# Nanobody substitutions against L antigen family member 3

The target was L antigen family member 3 from Anthoathecata: MEDKLFIYELELNVPFPTQRYAEIAYNTLRVDKEPSRGGCRKTISVNKCILTIALKAKEARVLRTASNSIFDHLSLIIETIDRFGPQVSSNS

The starting nanobody, numbered sequentially along its chain, was: EVQLVESGGGLVQPGGSLRLSCAASGRTSSIYAMGWFRQAPGQEREFVALIFWRSGSTDYSDSAKGRFTISRDNAKNTVYLQMNSLKPEDTGVYFCAALSISSTIPDYWGQGTQVTVSS

Computed backbone of the complex, before any changes:
Amino acid sequence: MEDKLFIYELELNVPFPTQRYAEIAYNTLRVDKEPSRGGCRKTISVNKCILTIALKAKEARVLRTASNSIFDHLSLIIETIDRFGPQVSSNS
Amino acid sequence: EVQLVESGGGLVQPGGSLRLSCAASGRTSSIYAMGWFRQAPGQEREFVALIFWRSGSTDYSDSAKGRFTISRDNAKNTVYLQMNSLKPEDTGVYFCAALSISSTIPDYWGQGTQVTVSS
């Protein structure tokens, strides 16, 4: 029996408007600083337009902290694409 | 705080090439992404190219794809825009912009460099 188990899990499936944007998010998240200092494993994959992020942790507190960091990084990536990308929408 | 200085603009004939540079200084270790925008007289500022600092992932406007290349030199904290096959409609002021990972204010902007494409 393993001495420690990663029993707390979270899976995020994030759809993007295009495969290109999903790939940008994938490449950026996998090189960004780790959301936790230990006790957590992160697996990232992309399939077509969907980015999948799987987190596993030994403690629920660690999973929550890692999850919050991932959400913050995702938000920053999306905002960067939106702010630096073509202006396609307007309120008028 | 991050300071951005553009250079490399100038006058060029249609079909020609220019390389723009944007040197970053200050708290550059927190730069998350950098990019280029341009503005022609009487027009809104428009996106040209984006690069994520650590991953090197890039994105381009439709008008830039296939002609422009954004790149970086991490040792010099500098981003480049290689512009090939230039057209008169590429004329404008080109601005460098940066987003810092540690800031809720994503905008640092340079002063701009003029690019003029005319025969």

All structures and changes in binding described here were computed, and none was checked by experiment.

## The CDR loops and the target helices

Step 1 introduced R54->L/L99->V. In the binder's CDR2, R54 had only brushed target V31, D32 and K33, while L99 in CDR3 rested on target T80. The pair was predicted to be neutral, so the starting design remained the template. L54 kept a faint contact with target V31, and V99 lay against target F84 instead of T80, probably trading one contact for a comparable one.

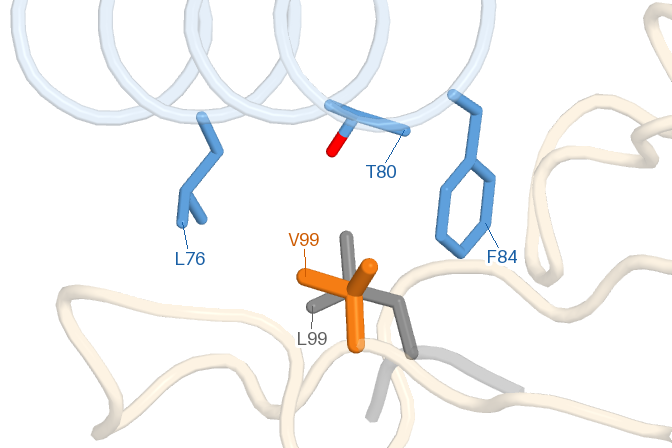
L99->V is shown near target L76, T80 and F84, with the old side chain gray, the new one orange and target residues blue. In every panel, a dashed line is a polar contact in that particular model; the discussion ignores those that don't recur across predictions.

In step 2, the substitutions were Y32->R/S55->T/I101->V. Binder Y32 had hydrogen-bonded to target D32 and leaned on L76 and I77. Binder S55 had hydrogen-bonded to target T28, and I101 grazed target L76. The variant was predicted to bind worse and could not be placed reliably. A charged arginine may have suited that hydrophobic patch poorly, although its effect was not isolated.

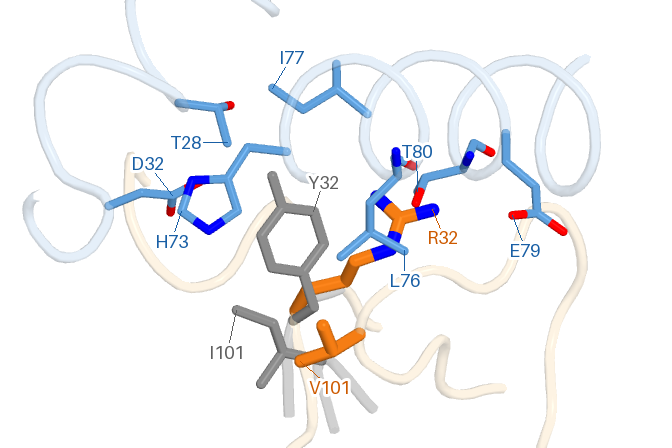
Y32->R/I101->V is overlaid on the template's pose near target D32, H73, L76 and I77.

Step 3 combined S57->A, at a serine loosely adjoining target I24, N27 and T28, with A97->S, at an alanine touching target F84. This was predicted to be tolerated, without a gain, and was not kept. The binding geometry was uncertain, so contacts could not explain the result.

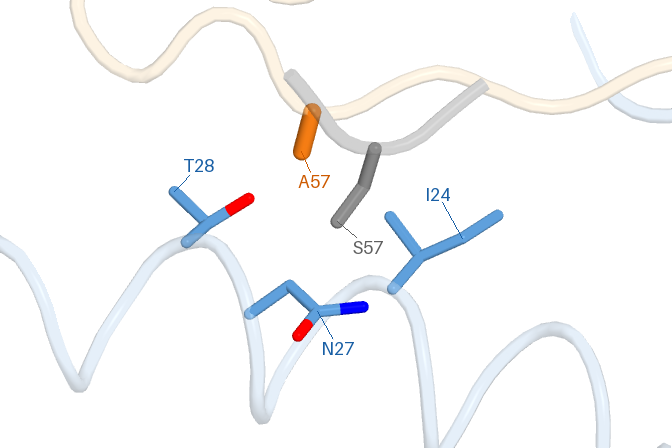
S57->A is shown beside target I24, N27 and T28.

Y32->I/M34->L/S55->Y followed in step 4. It replaced the binder's hydrogen-bonding partners for target D32 and T28, along with M34 at the margin of target F84. The predicted effect was negative, and no dependable pose emerged. Losing the ring at binder position 32 or crowding position 55 could each have contributed.

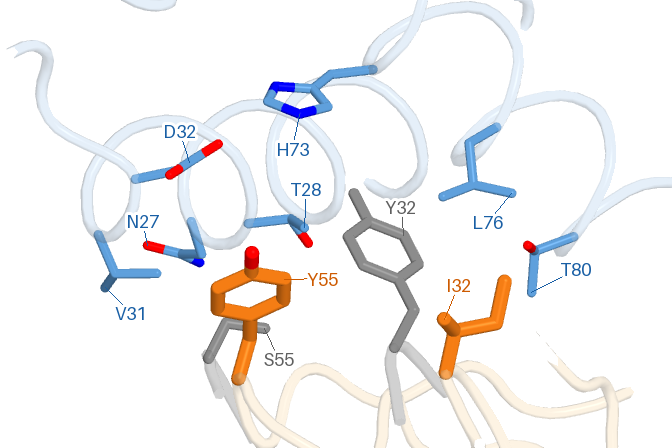
Y32->I/S55->Y appears with target T28, V31, D32 and L76.

Step 5 made M34->E/F52->L/R54->F. Of these binder residues, only F52 had been in close contact, against target I24 and T80. Predicted binding weakened, and the nanobody's placement was unresolved. Leucine may have covered less surface than the ring. Position 34 also usually points into an antibody domain's core, where glutamate would be costly.

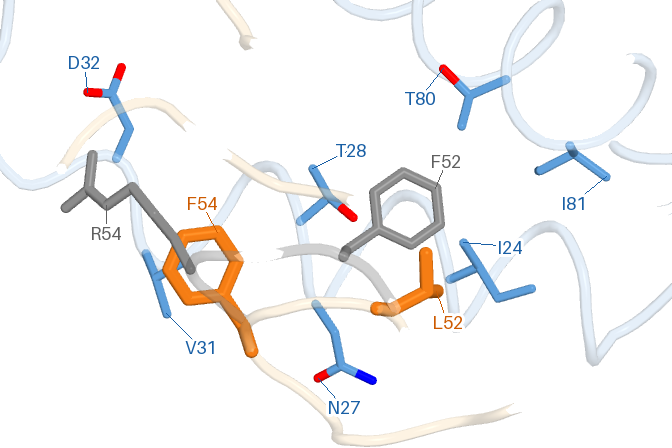
F52->L/R54->F is drawn near target I24, V31, D32 and T80.

## CDR3 beside target E79, R83 and F84

Step 6 brought in I105->T/D107->M. Binder I105 had lacked a stable partner, whereas D107 formed a salt bridge with target R83. The modelled interface improved greatly, and this variant became the template.

T105 hydrogen-bonded to target E79 and made a backbone hydrogen bond with R83. Binder M107 lay against target R83 and F84, and binder L99 now reached R83 too. Exposed salt bridges often contribute little because water competes for both charges, while methionine can cover an arginine's aliphatic stem and a neighbouring ring. That exchange, the new hydrogen bonds, or both could explain the gain.

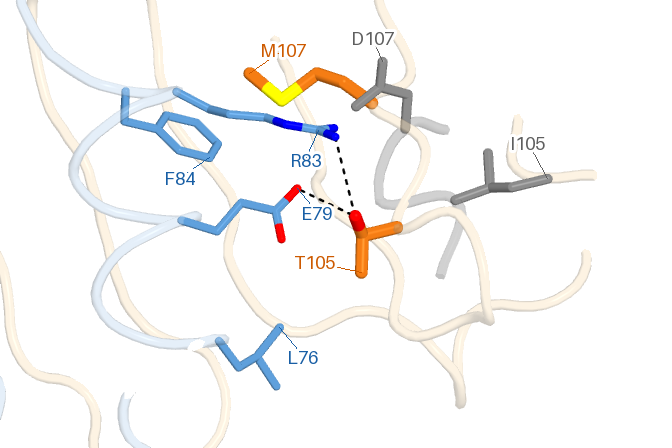
I105->T/D107->M is shown with target L76, E79, R83 and F84.

## The surface from target T28 to F84

Step 7 tested Y32->F/S57->D. In the new template, binder Y32 sat on target L76 and T80, and S57 still skirted target I24, N27 and T28. Predicted binding hardly changed, and the template was retained. F32 added contacts with target T28 and I77, while D57 touched target I24 and hydrogen-bonded to N27. However, binder S55 lost its hydrogen bond to target T28, and binder D59 moved from target I24 to Y21, so gains and losses may have cancelled.

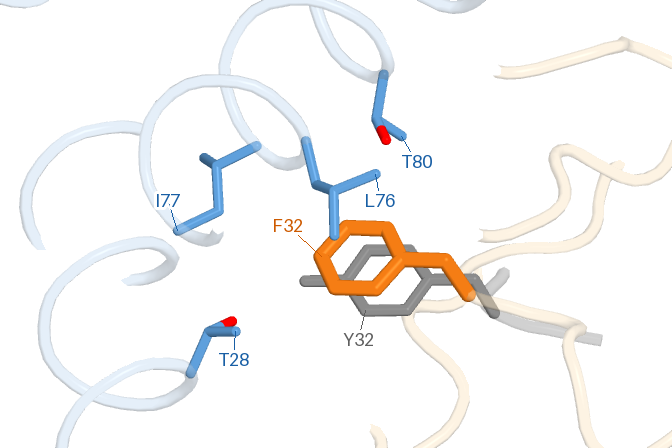
Y32->F is shown among target T28, L76, I77 and T80.

For step 8, G35->Y/L99->W enlarged a binder glycine at the edge of target F84 and a leucine contacting target T80, R83 and F84. This was predicted to be severely damaging. No reliable pose was available, but the two bulky rings plausibly left too little room for target F84.

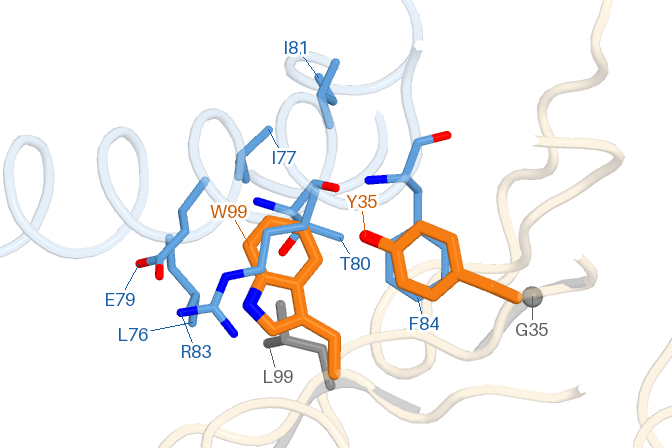
G35->Y/L99->W is superimposed on the template's pose near target T80, R83 and F84.

Step 9 paired L50->E/S55->I. Binder L50 had rested against target F84, and S55 had hydrogen-bonded to target T28. The variant was predicted to bind far worse, with no clear docking arrangement. Burying a carboxylate beside a phenyl ring was a likely penalty, though the larger, branched I55 may also have interfered.

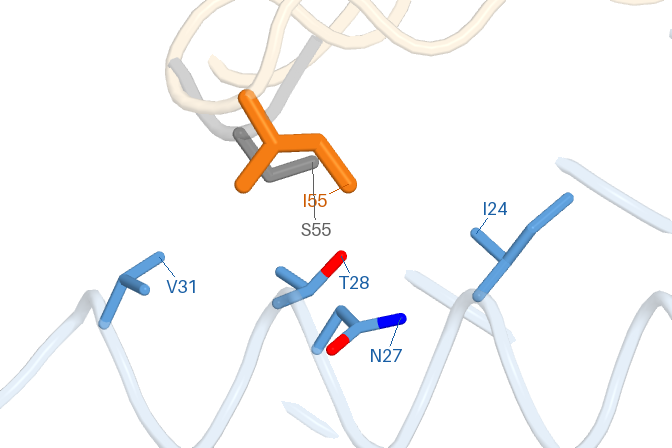
S55->I appears beside target I24, N27, T28 and V31.

Y32->F/L50->G/M107->K, in step 10, altered the binder's tyrosine on target L76 and T80, its leucine on F84, and its methionine on R83 and F84. The predicted effect was strongly negative, and the pose was uncertain. Because F32 had been tolerated in step 7, the likelier causes were the lost side chain at position 50 and a positive charge next to target R83.

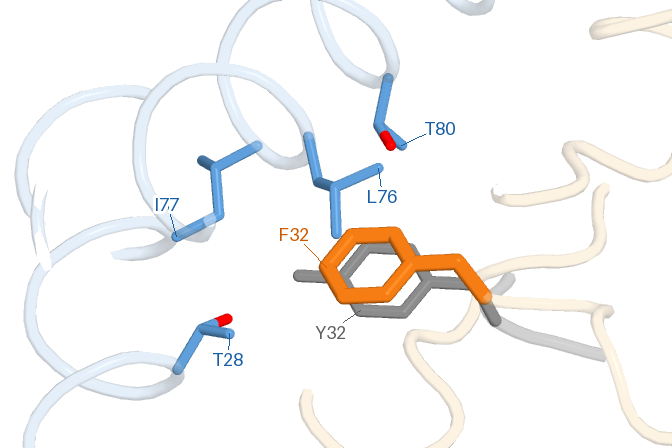
Y32->F is drawn with target T28, L76, I77 and T80.

Step 11 used G35->Y/L99->A, again replacing the glycine near target F84 and the leucine spanning target T80, R83 and F84. The modelled interface deteriorated sharply, leaving no trustworthy pose. Y35 had now fared badly with both a large and a small residue at 99. That suggested the tyrosine did not fit, although both variants also gave up L99.

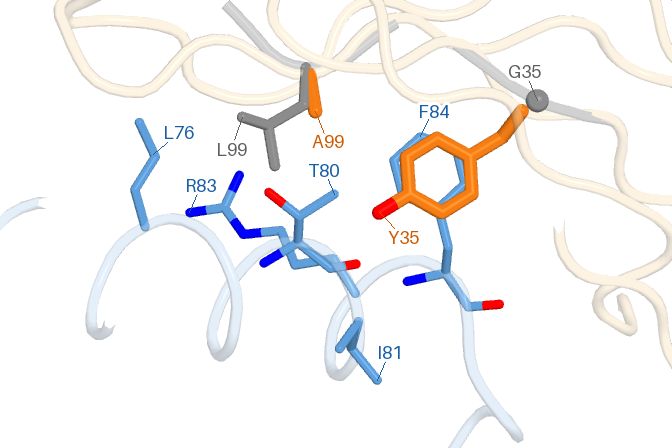
G35->Y/L99->A is laid over the template's pose near target T80, I81, R83 and F84.

Step 12 introduced S57->T/I101->V/P106->D. Binder S57 had only skimmed target I24, N27 and T28, I101 touched target L76, and P106 lay at the fringe of target R83. The combination was predicted to be advantageous, and all three substitutions entered the template.

T57 settled against target I24 and N27 and hydrogen-bonded to T28, a bond that binder S55 gave up. V101 and D106 made much the same contacts as their predecessors. Elsewhere, binder Y32 gained a hydrogen bond to target H73, while binder D59 and T105 drew against target R20 and E79, respectively. Threonine offers both a methyl and a hydroxyl, which plausibly suited this mixed surface, but its share of the gain was not isolated.

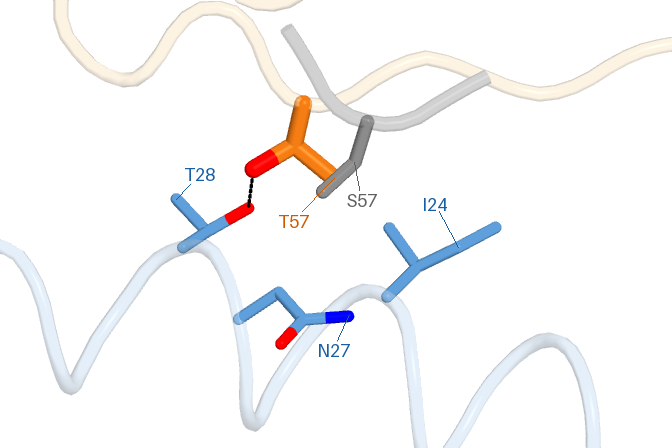
S57->T is shown next to target I24, N27 and T28.

In step 13, G35->L/L50->D changed the binder glycine bordering target F84 and the leucine lying on target T80 and F84. Much worse binding was predicted, and the complex could not be modelled with confidence. As in earlier steps, bulk at 35 and an acid at 50 probably disrupted the hydrophobic seat for the target's ring.

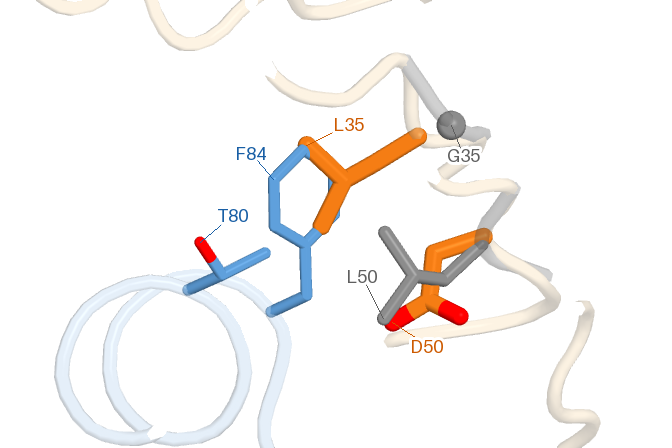
G35->L/L50->D is overlaid on the template's pose beside target T80 and F84.

## CDR2 along target R20, T28 and V31

Step 14 made S55->A/T58->I. Binder S55 now touched target T28 and V31 without a hydrogen bond, and T58 had a backbone hydrogen bond with target R20. The predicted effect was positive, and both substitutions were carried forward.

A55 kept the serine's contacts, I58 had no persistent partner, and binder D59 lost its close packing against target R20, though the two were linked by a salt bridge. These contacts did not readily explain the gain. Removing a hydroxyl that no longer bonded to the target may have made position 55 cheaper to bury, or isoleucine may have steadied the nanobody's strand.

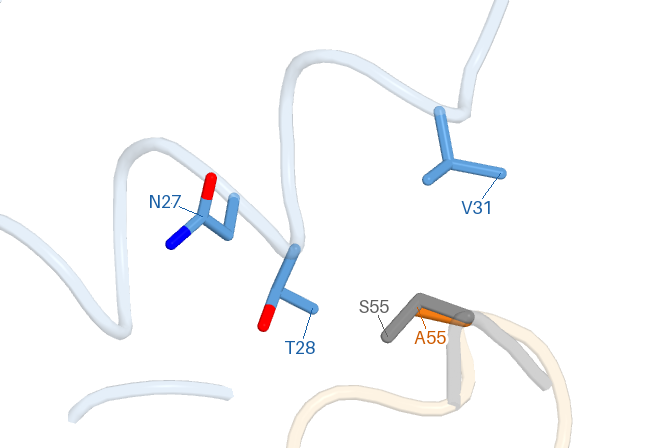
S55->A is shown with target N27, T28 and V31.

## Around target T80 and R83

Step 15 tried Y32->W/L50->R/D59->G. Binder Y32 had hydrogen-bonded to target H73 and touched L76 and T80. Binder L50 lay on target T80 and F84, and D59 joined its salt bridge with target R20 to a contact with I24. The modelled interface deteriorated.

W32 hydrogen-bonded to target T80 instead of H73, and R50 kept the leucine's contacts while bonding to the backbone of target G85. G59 made no lasting contact, and binder T105 lost its backbone hydrogen bond with target R83. The new bonds apparently did not repay those losses or the cost of a charge near target F84.

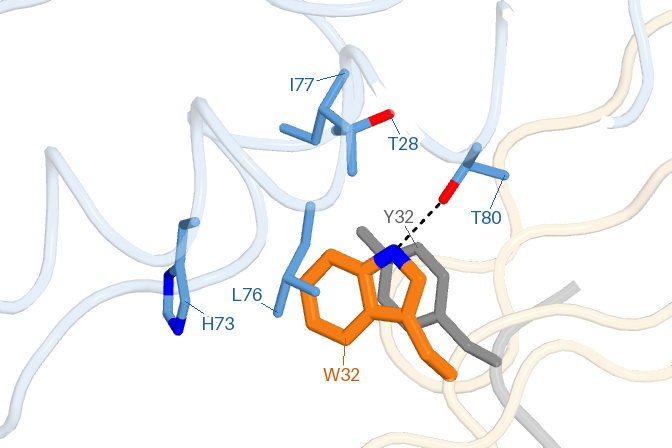
Y32->W appears among target T28, H73, L76, I77 and T80.

A33->N/M34->Y/G35->I, in step 16, changed a CDR1 stretch that had only light contact with target F84 and, through A33, with target T80. It was predicted to be highly damaging. N33 hydrogen-bonded to target T80 and I35 grazed it, while Y34 had no steady partner. The nanobody shifted, costing Y32 its bond to target H73 and contact with T80, and separating binder A97 from target F84. The added bulk probably pushed the surfaces out of register.

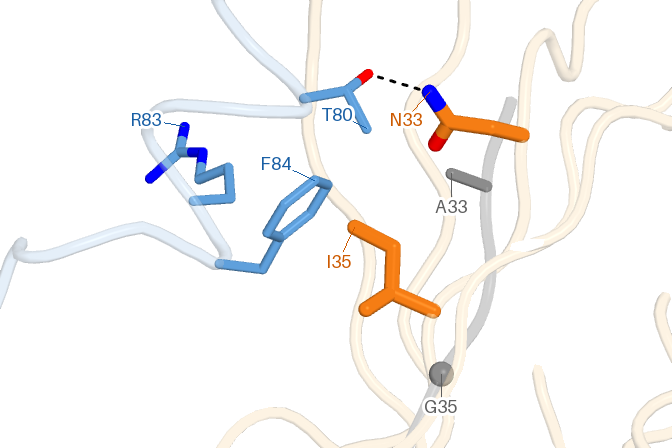
A33->N/G35->I is drawn near target T80, R83 and F84.

Step 17 combined S103->R, at a binder position with no consistent target contact, and M107->L, at the methionine covering target R83 and F84. Predicted binding was essentially unchanged, so the template stood. R103 found no stable partner and L107 kept the methionine's contacts, suggesting that another aliphatic side chain could serve there.

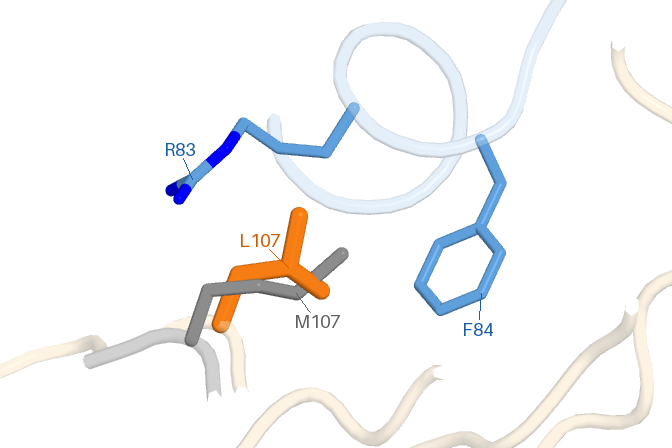
M107->L is shown against target R83 and F84.

## The whole interface

The best design was the template from step 14, carrying S55->A/S57->T/T58->I/I101->V/I105->T/P106->D/D107->M. It was predicted to bind far better than the starting nanobody, and its interface was modelled with confidence.

Its sequence was: EVQLVESGGGLVQPGGSLRLSCAASGRTSSIYAMGWFRQAPGQEREFVALIFWRAGTIDYSDSAKGRFTISRDNAKNTVYLQMNSLKPEDTGVYFCAALSVSSTTDMYWGQGTQVTVSS

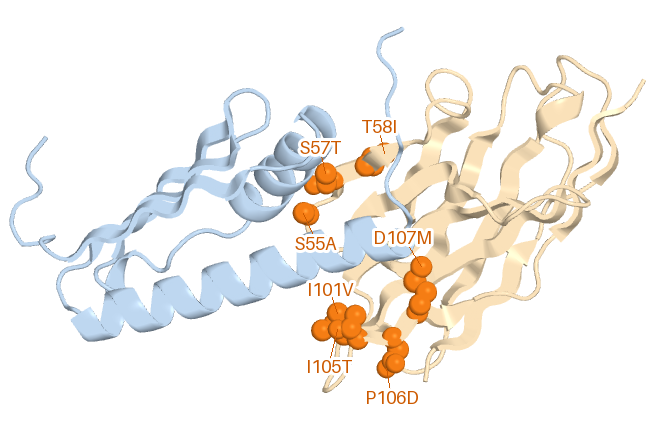
The final complex is shown with the target pale blue, the binder pale orange and side chains that differ from the start as orange spheres.

The predictions favored a hydrophobic seat for target F84, built from binder F37, F47, L50, A97 and M107, with L99 alongside on target T80 and R83. The largest gain came from pairing methionine at 107 with threonine at 105, beside target E79 and R83. Leucine appeared acceptable at 107 too.

Along the helices, they favored aromatic residues at binder positions 32 and 52. Y32 met target H73, L76 and T80, while F52 spanned target I24, T28, I77 and T80, and the aliphatic V101 helped cover target L76. CDR2 did best with a small residue at 55 against target T28 and V31, threonine at 57 bonding to target T28, and D59 and the Y60 backbone holding target R20.

The changes to avoid were bulk at binder position 35, charge or glycine at 50, and loss of the ring at 32. Tryptophan or alanine at 99 and lysine at 107 were also suspect. Each appeared only alongside other substitutions, so these warnings remain inferences from the combinations predicted to bind worse.